# Nanobody variants against chloroplast translation initiation factor IF-1

The target was chloroplastic translation initiation factor IF-1 from Ulvophyceae, possibly a single domain of it. The binding site covered a largely hydrophobic set of strands, a neighbouring helix and nearby loops.

Target sequence: MKKKNNVNGIQLPGIIEECLSNGMFRVTFENGFKALVHISGKIRRYSIRILLEDNVIVELSPYDLSRGRILYRINKKL

Starting nanobody (VHH, 119 residues): EVQLVESGGGLVQPGRSLTLSCAASGFTDSEGFQGWYRQAPGKQRELVAAILDGSTNYADSVKGRFTISRDNAKNSIYLQMNSLRPEDTALYYCARTKPIRPFELTLVWGQGTQVTVSS

Predicted complex (target, then binder):
């Protein structure tokens, strides 16, 4: 459950379309929408690197749906 | 050992309805998502509908016609497909995330169930 003081963002699965500088990424979702997302230092400290074409779960900001953060990397296994 | 088993596919006429079921076993508590994907011949697998942290999301092509739901007691998700069209013809897969380490999930797939919509 989400905690107090924040409106919960929309969580969507997406694909990394572009790796940008400073831990920023462009993600494309199924409906073609794109967002600029960031990765936290916690995720980096777990030795998780986000690369081009990775599948991720993103939480979009309820205040700006074109922005969000990466919550999880989904291991590509096909 | 985790497993997803789909059922409910078949051959139907345009305009009709089908309900797909996906029974899960062996999963522990989860973070991440559960959902339905489909793959038509010659196309990439695409997300159709998902449940993620209590919210539902749909591909634009199925919005208003398909409904995803979950029955926690049966550890199952469902896809109600109404007003079926020939372009909905595909192999439909159930998918669910499983944690492998903090902030990293893997996607587990079922074998798929065929849906064919034709006259």
């Amino acid at each position: 459950m989400k905690k107090k003081n924040n409106v919960n963002g929309i969580q969507l699965p997406g694909i990394i379309e572009e790796c940008l500088s400073n831990g920023m990424f462009r993600v494309t979702f199924e409906n073609g929408f794109k967002a600029l997302v960031h990765i936290s230092g916690k995720i980096r400290r777990y030795s998780i690197r986000i690369l081009l074409e990775d599948n991720v779960i993103v939480e979009l900001s309820p205040y700006d749906l074109s922005r969000g953060r990466i919550l999880y990397r989904i291991n590509k296994k096909l | 050992e985790v497993q997803l088993v789909e059922s409910g596919g078949g051959l139907v006429q345009p305009g009709r309805s089908l309900t797909l079921s996906c029974a899960a076993s062996g999963f522990t508590d989860s973070e991440g998502f559960q959902g339905w994907y489909r793959q038509a011949p010659g196309k990439q697998r695409e997300l159709v509908a998902a449940i993620l942290d209590g919210s539902t999301n749909y591909a634009d092509s199925v919005k208003g016609r398909f409904t995803i739901s979950r029955d926690n007691a049966k550890n199952s998700i469902y896809l109600q497909m109404n007003s079926l069209r020939p372009e909905d013809t595909a192999l439909y897969y159930c998918a669910r995330t499983k944690p492998i380490r903090p902030f990293e999930l893997t996607l587990v797939w079922g074998q798929g169930t065929q849906v064919t919509v034709s006259s």

Residues were numbered sequentially along each chain, with no antibody numbering scheme. All structures were modelled, and effects on binding were predicted from them rather than measured.

In the starting complex, the binder's CDR3 formed backbone hydrogen bonds with target Arg73 and Asn75 and reached the helix carrying Lys42, Ile43 and Tyr46. CDR2 lay against target Gln11, Leu12 and Ile57. All replacements were in the binder, and each variant was made from and compared with the parent sequence, meaning the best design at that point.

1. Arg101Asn replaced a CDR3 arginine that hydrogen-bonded to the backbone of target Tyr46 and lay near the like-charged Arg73. Predicted binding was far weaker than that of the parent sequence. The variant could not be placed reliably on the target. Arginine's reach to the backbone may have been worth more than relief from charge repulsion.

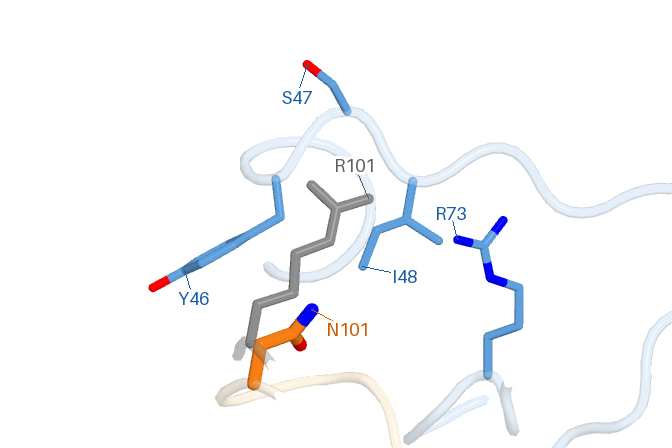
Arg101Asn is shown near target Tyr46 and Arg73, with the old side chain gray, the new one orange and target residues blue. Dashes in these pictures mark polar contacts in a single prediction; a bond that most other predictions lack is treated as absent in the text.

2. Arg101Val/Thr106Glu removed the same arginine along with a CDR3 threonine that grazed target Ile74, Asn75 and Lys77. The predicted result was impaired binding. No dependable pose emerged. Valine, like asparagine, lacked arginine's reach, but its effect could not be separated from that of the glutamate.

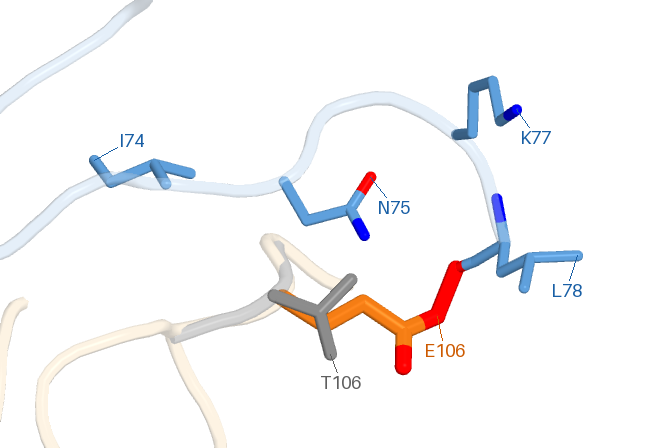
Thr106Glu is shown beside target Ile74, Asn75 and Lys77.

3. Asp53Lys/Leu105Ile changed a CDR2 aspartate hydrogen-bonded to target Gln11 and a CDR3 leucine that rested on target Tyr72 while pairing with the backbone of Arg73 and Asn75. Modelled affinity moved downward. The binding geometry was uncertain, so either the charge reversal or the altered side-chain branching could have been responsible.

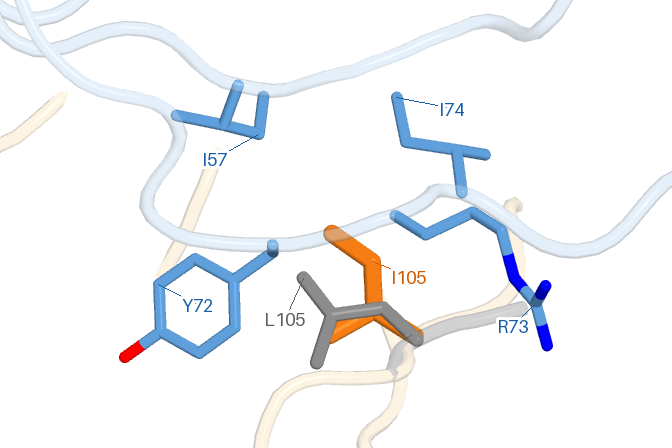
Leu105Ile is shown with target Ile57, Tyr72, Arg73 and Ile74.

4. Asp53Glu/Phe103Lys lengthened that aspartate and replaced a CDR3 phenylalanine whose ring lay against target Lys42, Ile43 and Tyr46 and whose backbone bonded to Arg73. The variant was expected to grip the target far less firmly. It had no trustworthy pose. A positive charge near target Lys42 and Arg73 was a plausible cost, although the lysine was not tested alone.

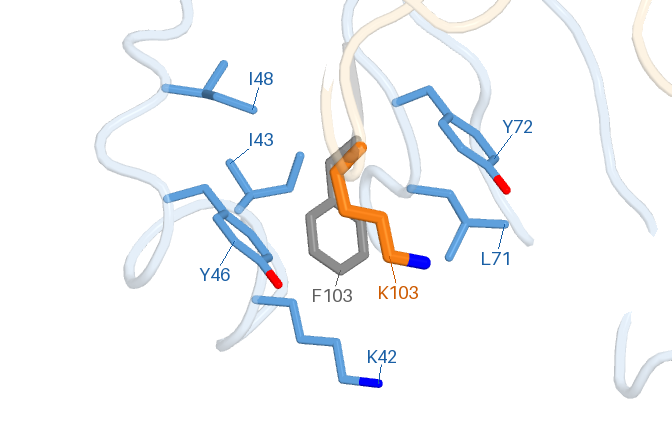
Phe103Lys is shown near target Lys42, Ile43 and Tyr46.

5. Asn57Tyr/Phe103Gly enlarged a CDR2 residue touching target Leu12 and removed the ring facing the target helix. The pair was predicted to enhance affinity and became part of the parent sequence. Tyr57 stayed on target Leu12, while Gly103 gave up the helix contacts but kept the backbone bond. Binder Phe33, Leu52 and Pro102 gained contacts with target Ile57, Pro13 and Lys42, respectively. Tyrosine may have covered Leu12 better, or glycine may have let the loop settle more easily.

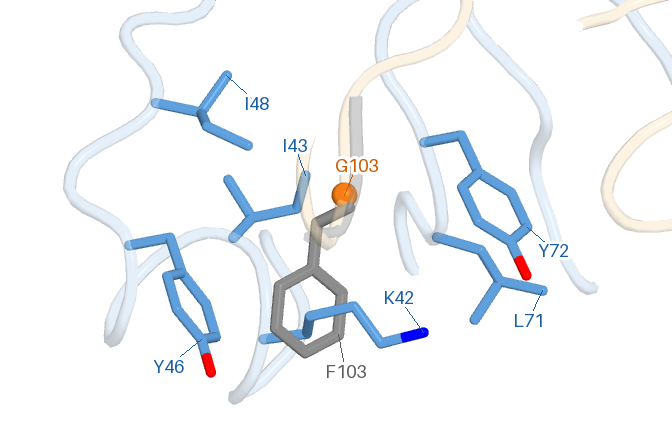
Phe103Gly is shown near target Lys42, Ile43 and Tyr46.

6. Tyr57Leu exchanged the ring on target Leu12 for an aliphatic side chain. The modelled complex was about as tight as before, and tyrosine was retained. Leu57 also contacted target Leu12, and binder Glu104 gained a hydrogen bond to target Asn75. A sizeable nonpolar surface apparently sufficed here, aromatic or not.

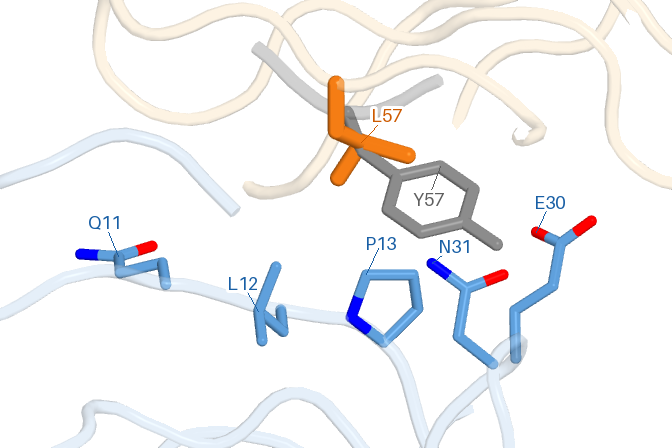
Tyr57Leu is shown beside target Gln11, Leu12 and Pro13.

7. Leu105Val shortened the CDR3 side chain resting on target Tyr72. Predicted binding was stronger than that of the parent sequence, and the replacement was carried forward. Val105 touched both Tyr72 and Ile74 of the target and kept the backbone bonds. The pose shifted, bringing binder Thr97 onto target Ile57 in place of binder Phe33 and separating binder Glu31 from target Tyr72. A compact, strand-favoring residue probably suited the backbone pairing. The larger isoleucine had been tried only alongside another replacement.

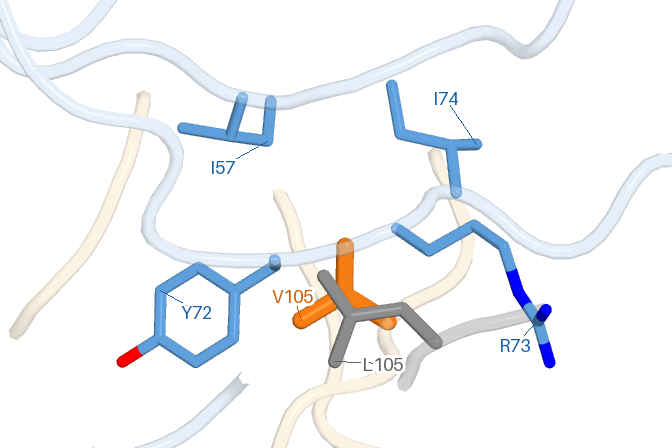
Leu105Val is shown with target Ile57, Tyr72, Arg73 and Ile74.

8. Tyr57Val/Gly103Ile put β-branched residues at the contact with target Leu12 and at the backbone bond to target Arg73. A large impairment of predicted binding followed. No reliable complex was obtained. Valine may have covered too little of Leu12, or isoleucine may have constrained CDR3.

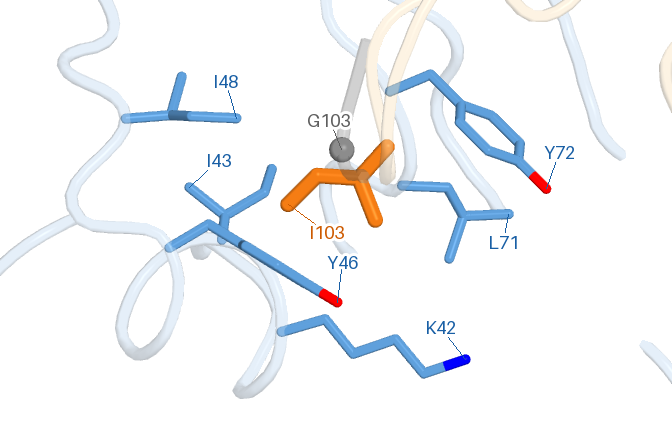
Gly103Ile is shown near target Lys42, Ile43 and Tyr46.

9. Tyr57Pro changed only the residue lying on target Leu12. Computed affinity moved sharply downward. Proline still touched Leu12, but the pose shifted, taking binder Thr97 off target Ile57 and bringing binder Glu46 near the like-charged target Glu30. New contacts with target Gln11 and Pro13 did not compensate. Proline's restricted backbone and missing amide hydrogen probably disturbed CDR2.

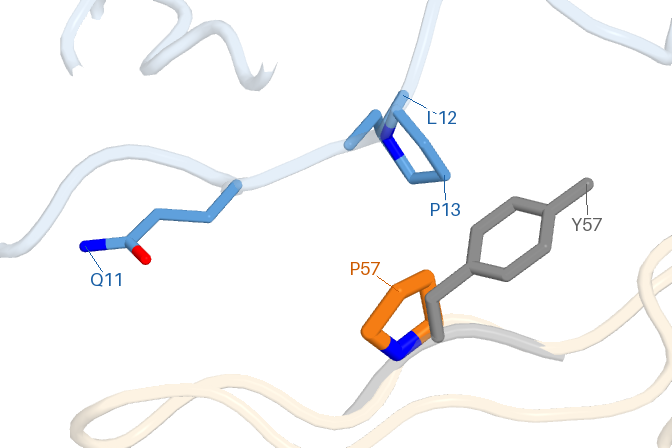
Tyr57Pro is shown beside target Gln11, Leu12 and Pro13, with the old binder laid onto the new pose.

10. Gly32Ser/Phe33Met altered CDR1, where the glycine grazed target Gln11 and the phenylalanine covered Gln11, Leu12 and Pro13 and hydrogen-bonded to Gln11 through its backbone. The variant was predicted to hold the target less firmly. Ser32 made no consistent contact. Met33 kept the packing and added target Ile57 but lacked the hydrogen bond, which suggested a less favorable loop conformation.

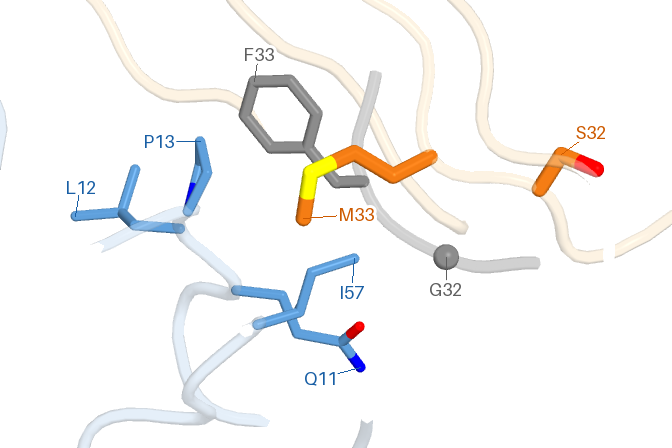
Gly32Ser/Phe33Met is shown with target Gln11, Leu12, Pro13 and Ile57.

11. Ile51Leu changed a CDR2 residue that only brushed target Ile10. It was predicted to reduce affinity greatly. Leu51 had no lasting contact with the target, and binder Arg101 came near target Arg73. These small changes did not explain so large a loss, though isoleucine may have supported the shape of CDR2.

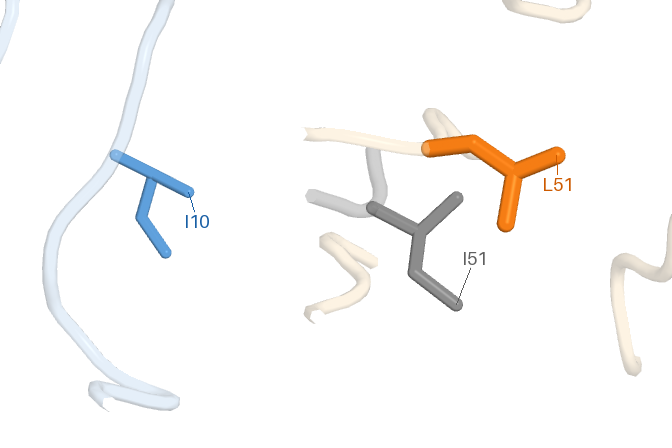
Ile51Leu is shown near target Ile10.

12. Gly32Ser/Ile51Leu combined replacements at two residues that lightly touched target Gln11 and Ile10, respectively. The modelled complex was much weaker. Neither new residue engaged the target steadily, and binder Thr97 left target Ile57. The result resembled that of Ile51Leu alone, with no sign that serine compensated.

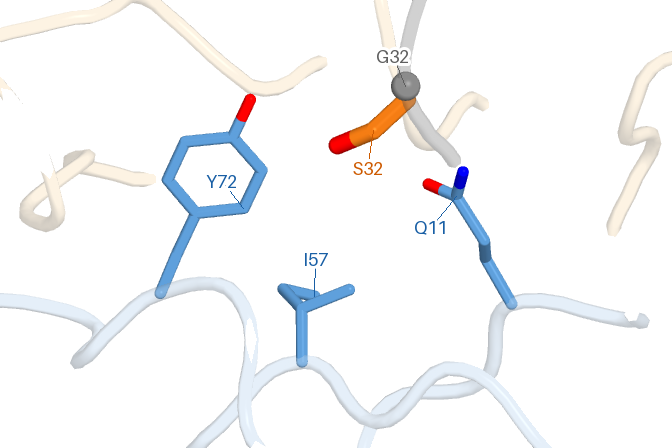
Gly32Ser is shown with target Gln11, Ile57 and Tyr72.

13. Thr56Ile made a CDR2 residue at the fringe of target Ile10 more hydrophobic. Predicted binding was weaker than that of the parent sequence. Ile56 remained peripheral, while binder Tyr57 reached target Ile10 and binder Arg101 approached target Arg73. The added nonpolar surface probably gained little burial in return for the lost hydroxyl.

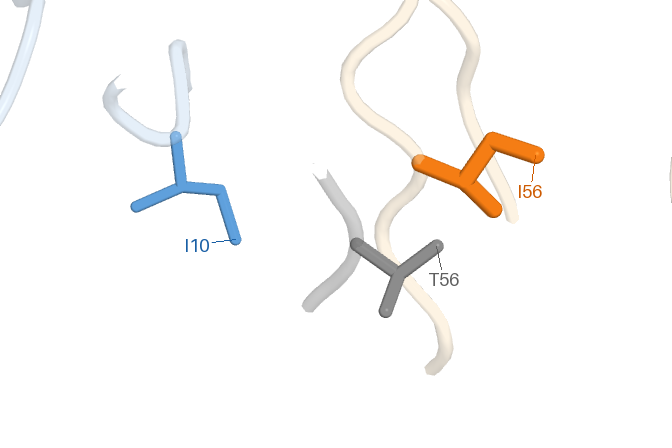
Thr56Ile is shown near target Ile10.

14. Thr97Phe enlarged the CDR3 residue that sat against target Ile57. Computed binding was severely impaired. Phe97 touched the same residue without finding new partners, and binder Arg101 again neared target Arg73. The ring may have been too bulky, although the contacts alone did not establish this.

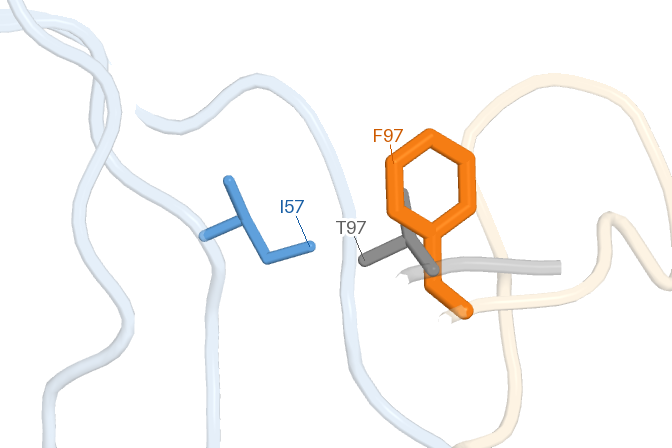
Thr97Phe is shown beside target Ile57.

15. Pro102Ala/Gly103Tyr replaced the CDR3 proline resting on target Tyr46 and the glycine paired with target Arg73. Predicted affinity moved downward. Tyr103 kept the backbone bond and restored aromatic contact with target Lys42, Ile43 and Tyr46, whereas Ala102 merely grazed target Ile48. Covering the helix apparently did not make up for losing proline's packing, glycine's flexibility or both.

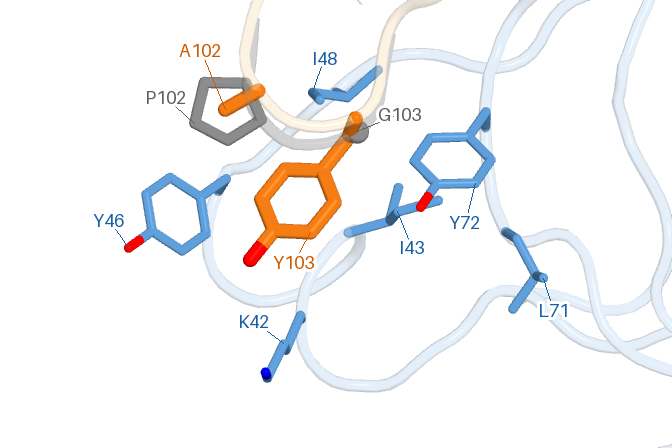
Pro102Ala/Gly103Tyr is shown with target Lys42, Ile43, Tyr46 and Ile48.

16. Gly103Glu/Val105Ser put polar side chains on both CDR3 residues that paired with the target backbone, removing valine's contact with target Tyr72 and Ile74. The expected grip on the target was far looser. The variant's position could not be determined with confidence. Lost hydrophobic packing was a likely cost, and the glutamate may have added another.

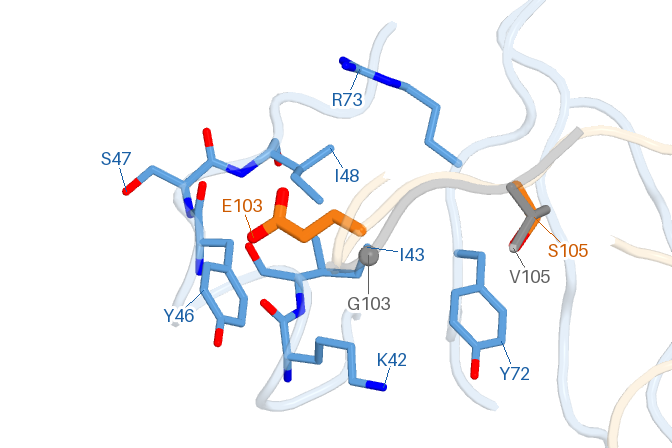
Gly103Glu/Val105Ser is shown near target Tyr46, Tyr72 and Arg73, with the variant laid onto the earlier design's pose.

17. Gly32Asp/Phe33Met changed the CDR1 glycine bordering target Gln11 and the ring spanning Gln11 to Pro13. The pair was predicted to reduce affinity greatly. Asp32 found no stable partner, and Met33 reached target Ile57 but lost Leu12 and the hydrogen bond to Gln11. Binder Thr97 also left target Ile57. Comparison with variant 10 suggested that aspartate was less well tolerated than serine alongside Met33.

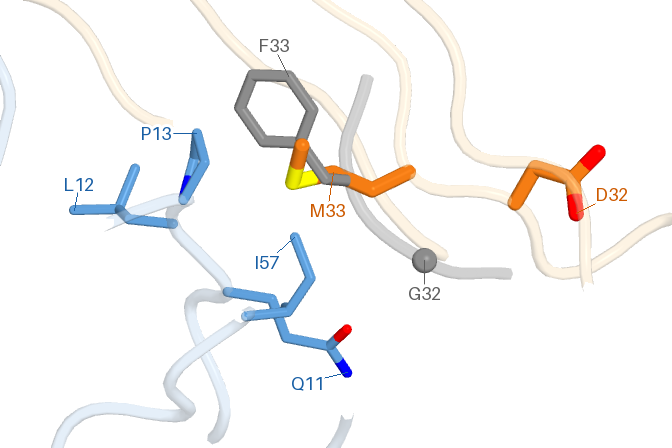
Gly32Asp/Phe33Met is shown with target Gln11, Leu12, Pro13 and Ile57.

18. Gly32Gln/Leu52Asp replaced that glycine and a CDR2 leucine lying against target Gln11. The modelled complex was essentially no different in strength, and the parent sequence was kept. Gln32 skimmed target Gln11 and Tyr72, while Asp52 contacted target Ile10 and hydrogen-bonded to the backbone of Gln11. The new bond may have been offset by partial burial of a charge or by the loss of glycine.

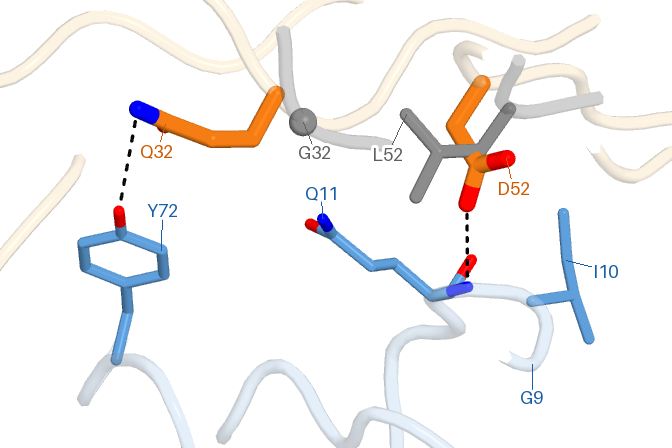
Gly32Gln/Leu52Asp is shown with target Gly9, Ile10, Gln11 and Tyr72.

19. Leu52Asn/Thr106Val changed the same leucine on target Gln11 and the threonine that lightly touched target Asn75. Predicted binding was stronger than that of the parent sequence, and both replacements were kept. Asn52 hydrogen-bonded to the backbone of target Gly9 and Gln11 and lay against Ile10 and Gln11, while Val106 remained marginal. Binder Phe33 and Tyr57 gained contacts with target Ile57 and Ile10, respectively. A neutral amide that both donates and accepts hydrogen bonds plausibly suited this exposed backbone, but neither replacement was tested alone.

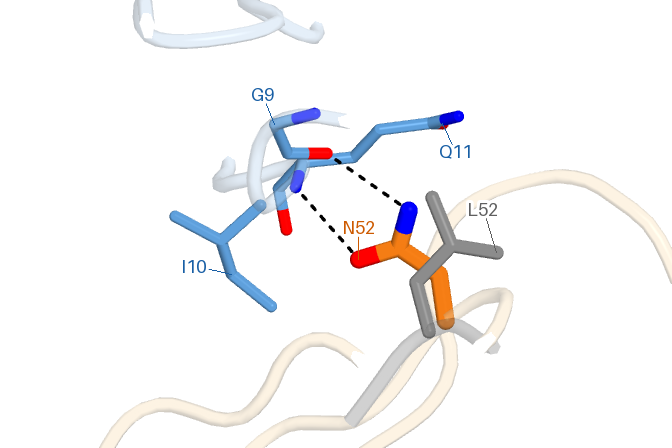
Leu52Asn is shown beside target Gly9, Ile10 and Gln11.

The best design was variant 19, which carried Leu52Asn/Asn57Tyr/Phe103Gly/Leu105Val/Thr106Val. It was predicted to bind far better than the starting nanobody, and its interface was modelled with confidence.

Final sequence: EVQLVESGGGLVQPGRSLTLSCAASGFTDSEGFQGWYRQAPGKQRELVAAINDGSTYYADSVKGRFTISRDNAKNSIYLQMNSLRPEDTALYYCARTKPIRPGEVVLVWGQGTQVTVSS

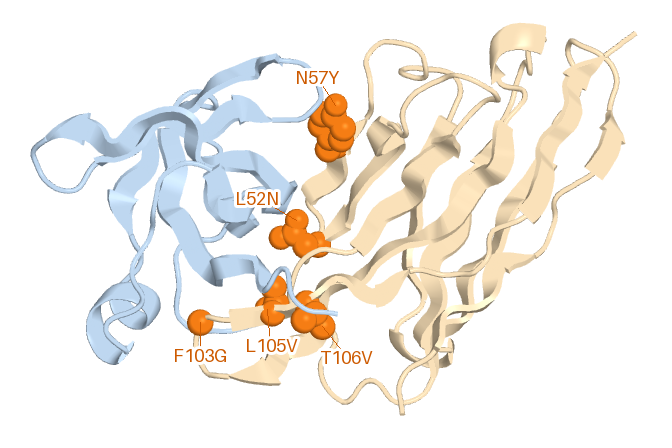
The whole final complex is shown with the target pale blue, the binder pale orange and side chains that differ from the start as orange spheres.

The predictions favored a binder that hydrogen-bonded to two stretches of target backbone and placed nonpolar side chains beside them. In CDR3, Gly103 and Val105 paired with target Arg73, and Val105 also bonded to Asn75 while its compact side chain covered Tyr72 and Ile74. Binder Glu104 formed a salt bridge with target Arg73, binder Pro102 rested on target Tyr46, and the binder's small Thr97 met target Ile57. Glycine appeared preferable to bulky or charged residues at position 103, although every change there came with another.

At the second stretch, target Asn8 to Pro13, the favored design used small neutral polar residues, Asn52 and Ser55, to bond to the backbone. Tyrosine or leucine at binder position 57 covered target Leu12, and binder Phe33 covered target Pro13 and Ile57.

Single replacements in the binder argued against proline at 57, phenylalanine at 97, asparagine at 101, leucine at 51 and isoleucine at 56. Paired ones cautioned against serine at 105 and against changing Gly32 and Phe33 together. The predictions thus favored keeping even binder Ile51 and Thr56, which hardly touched the target.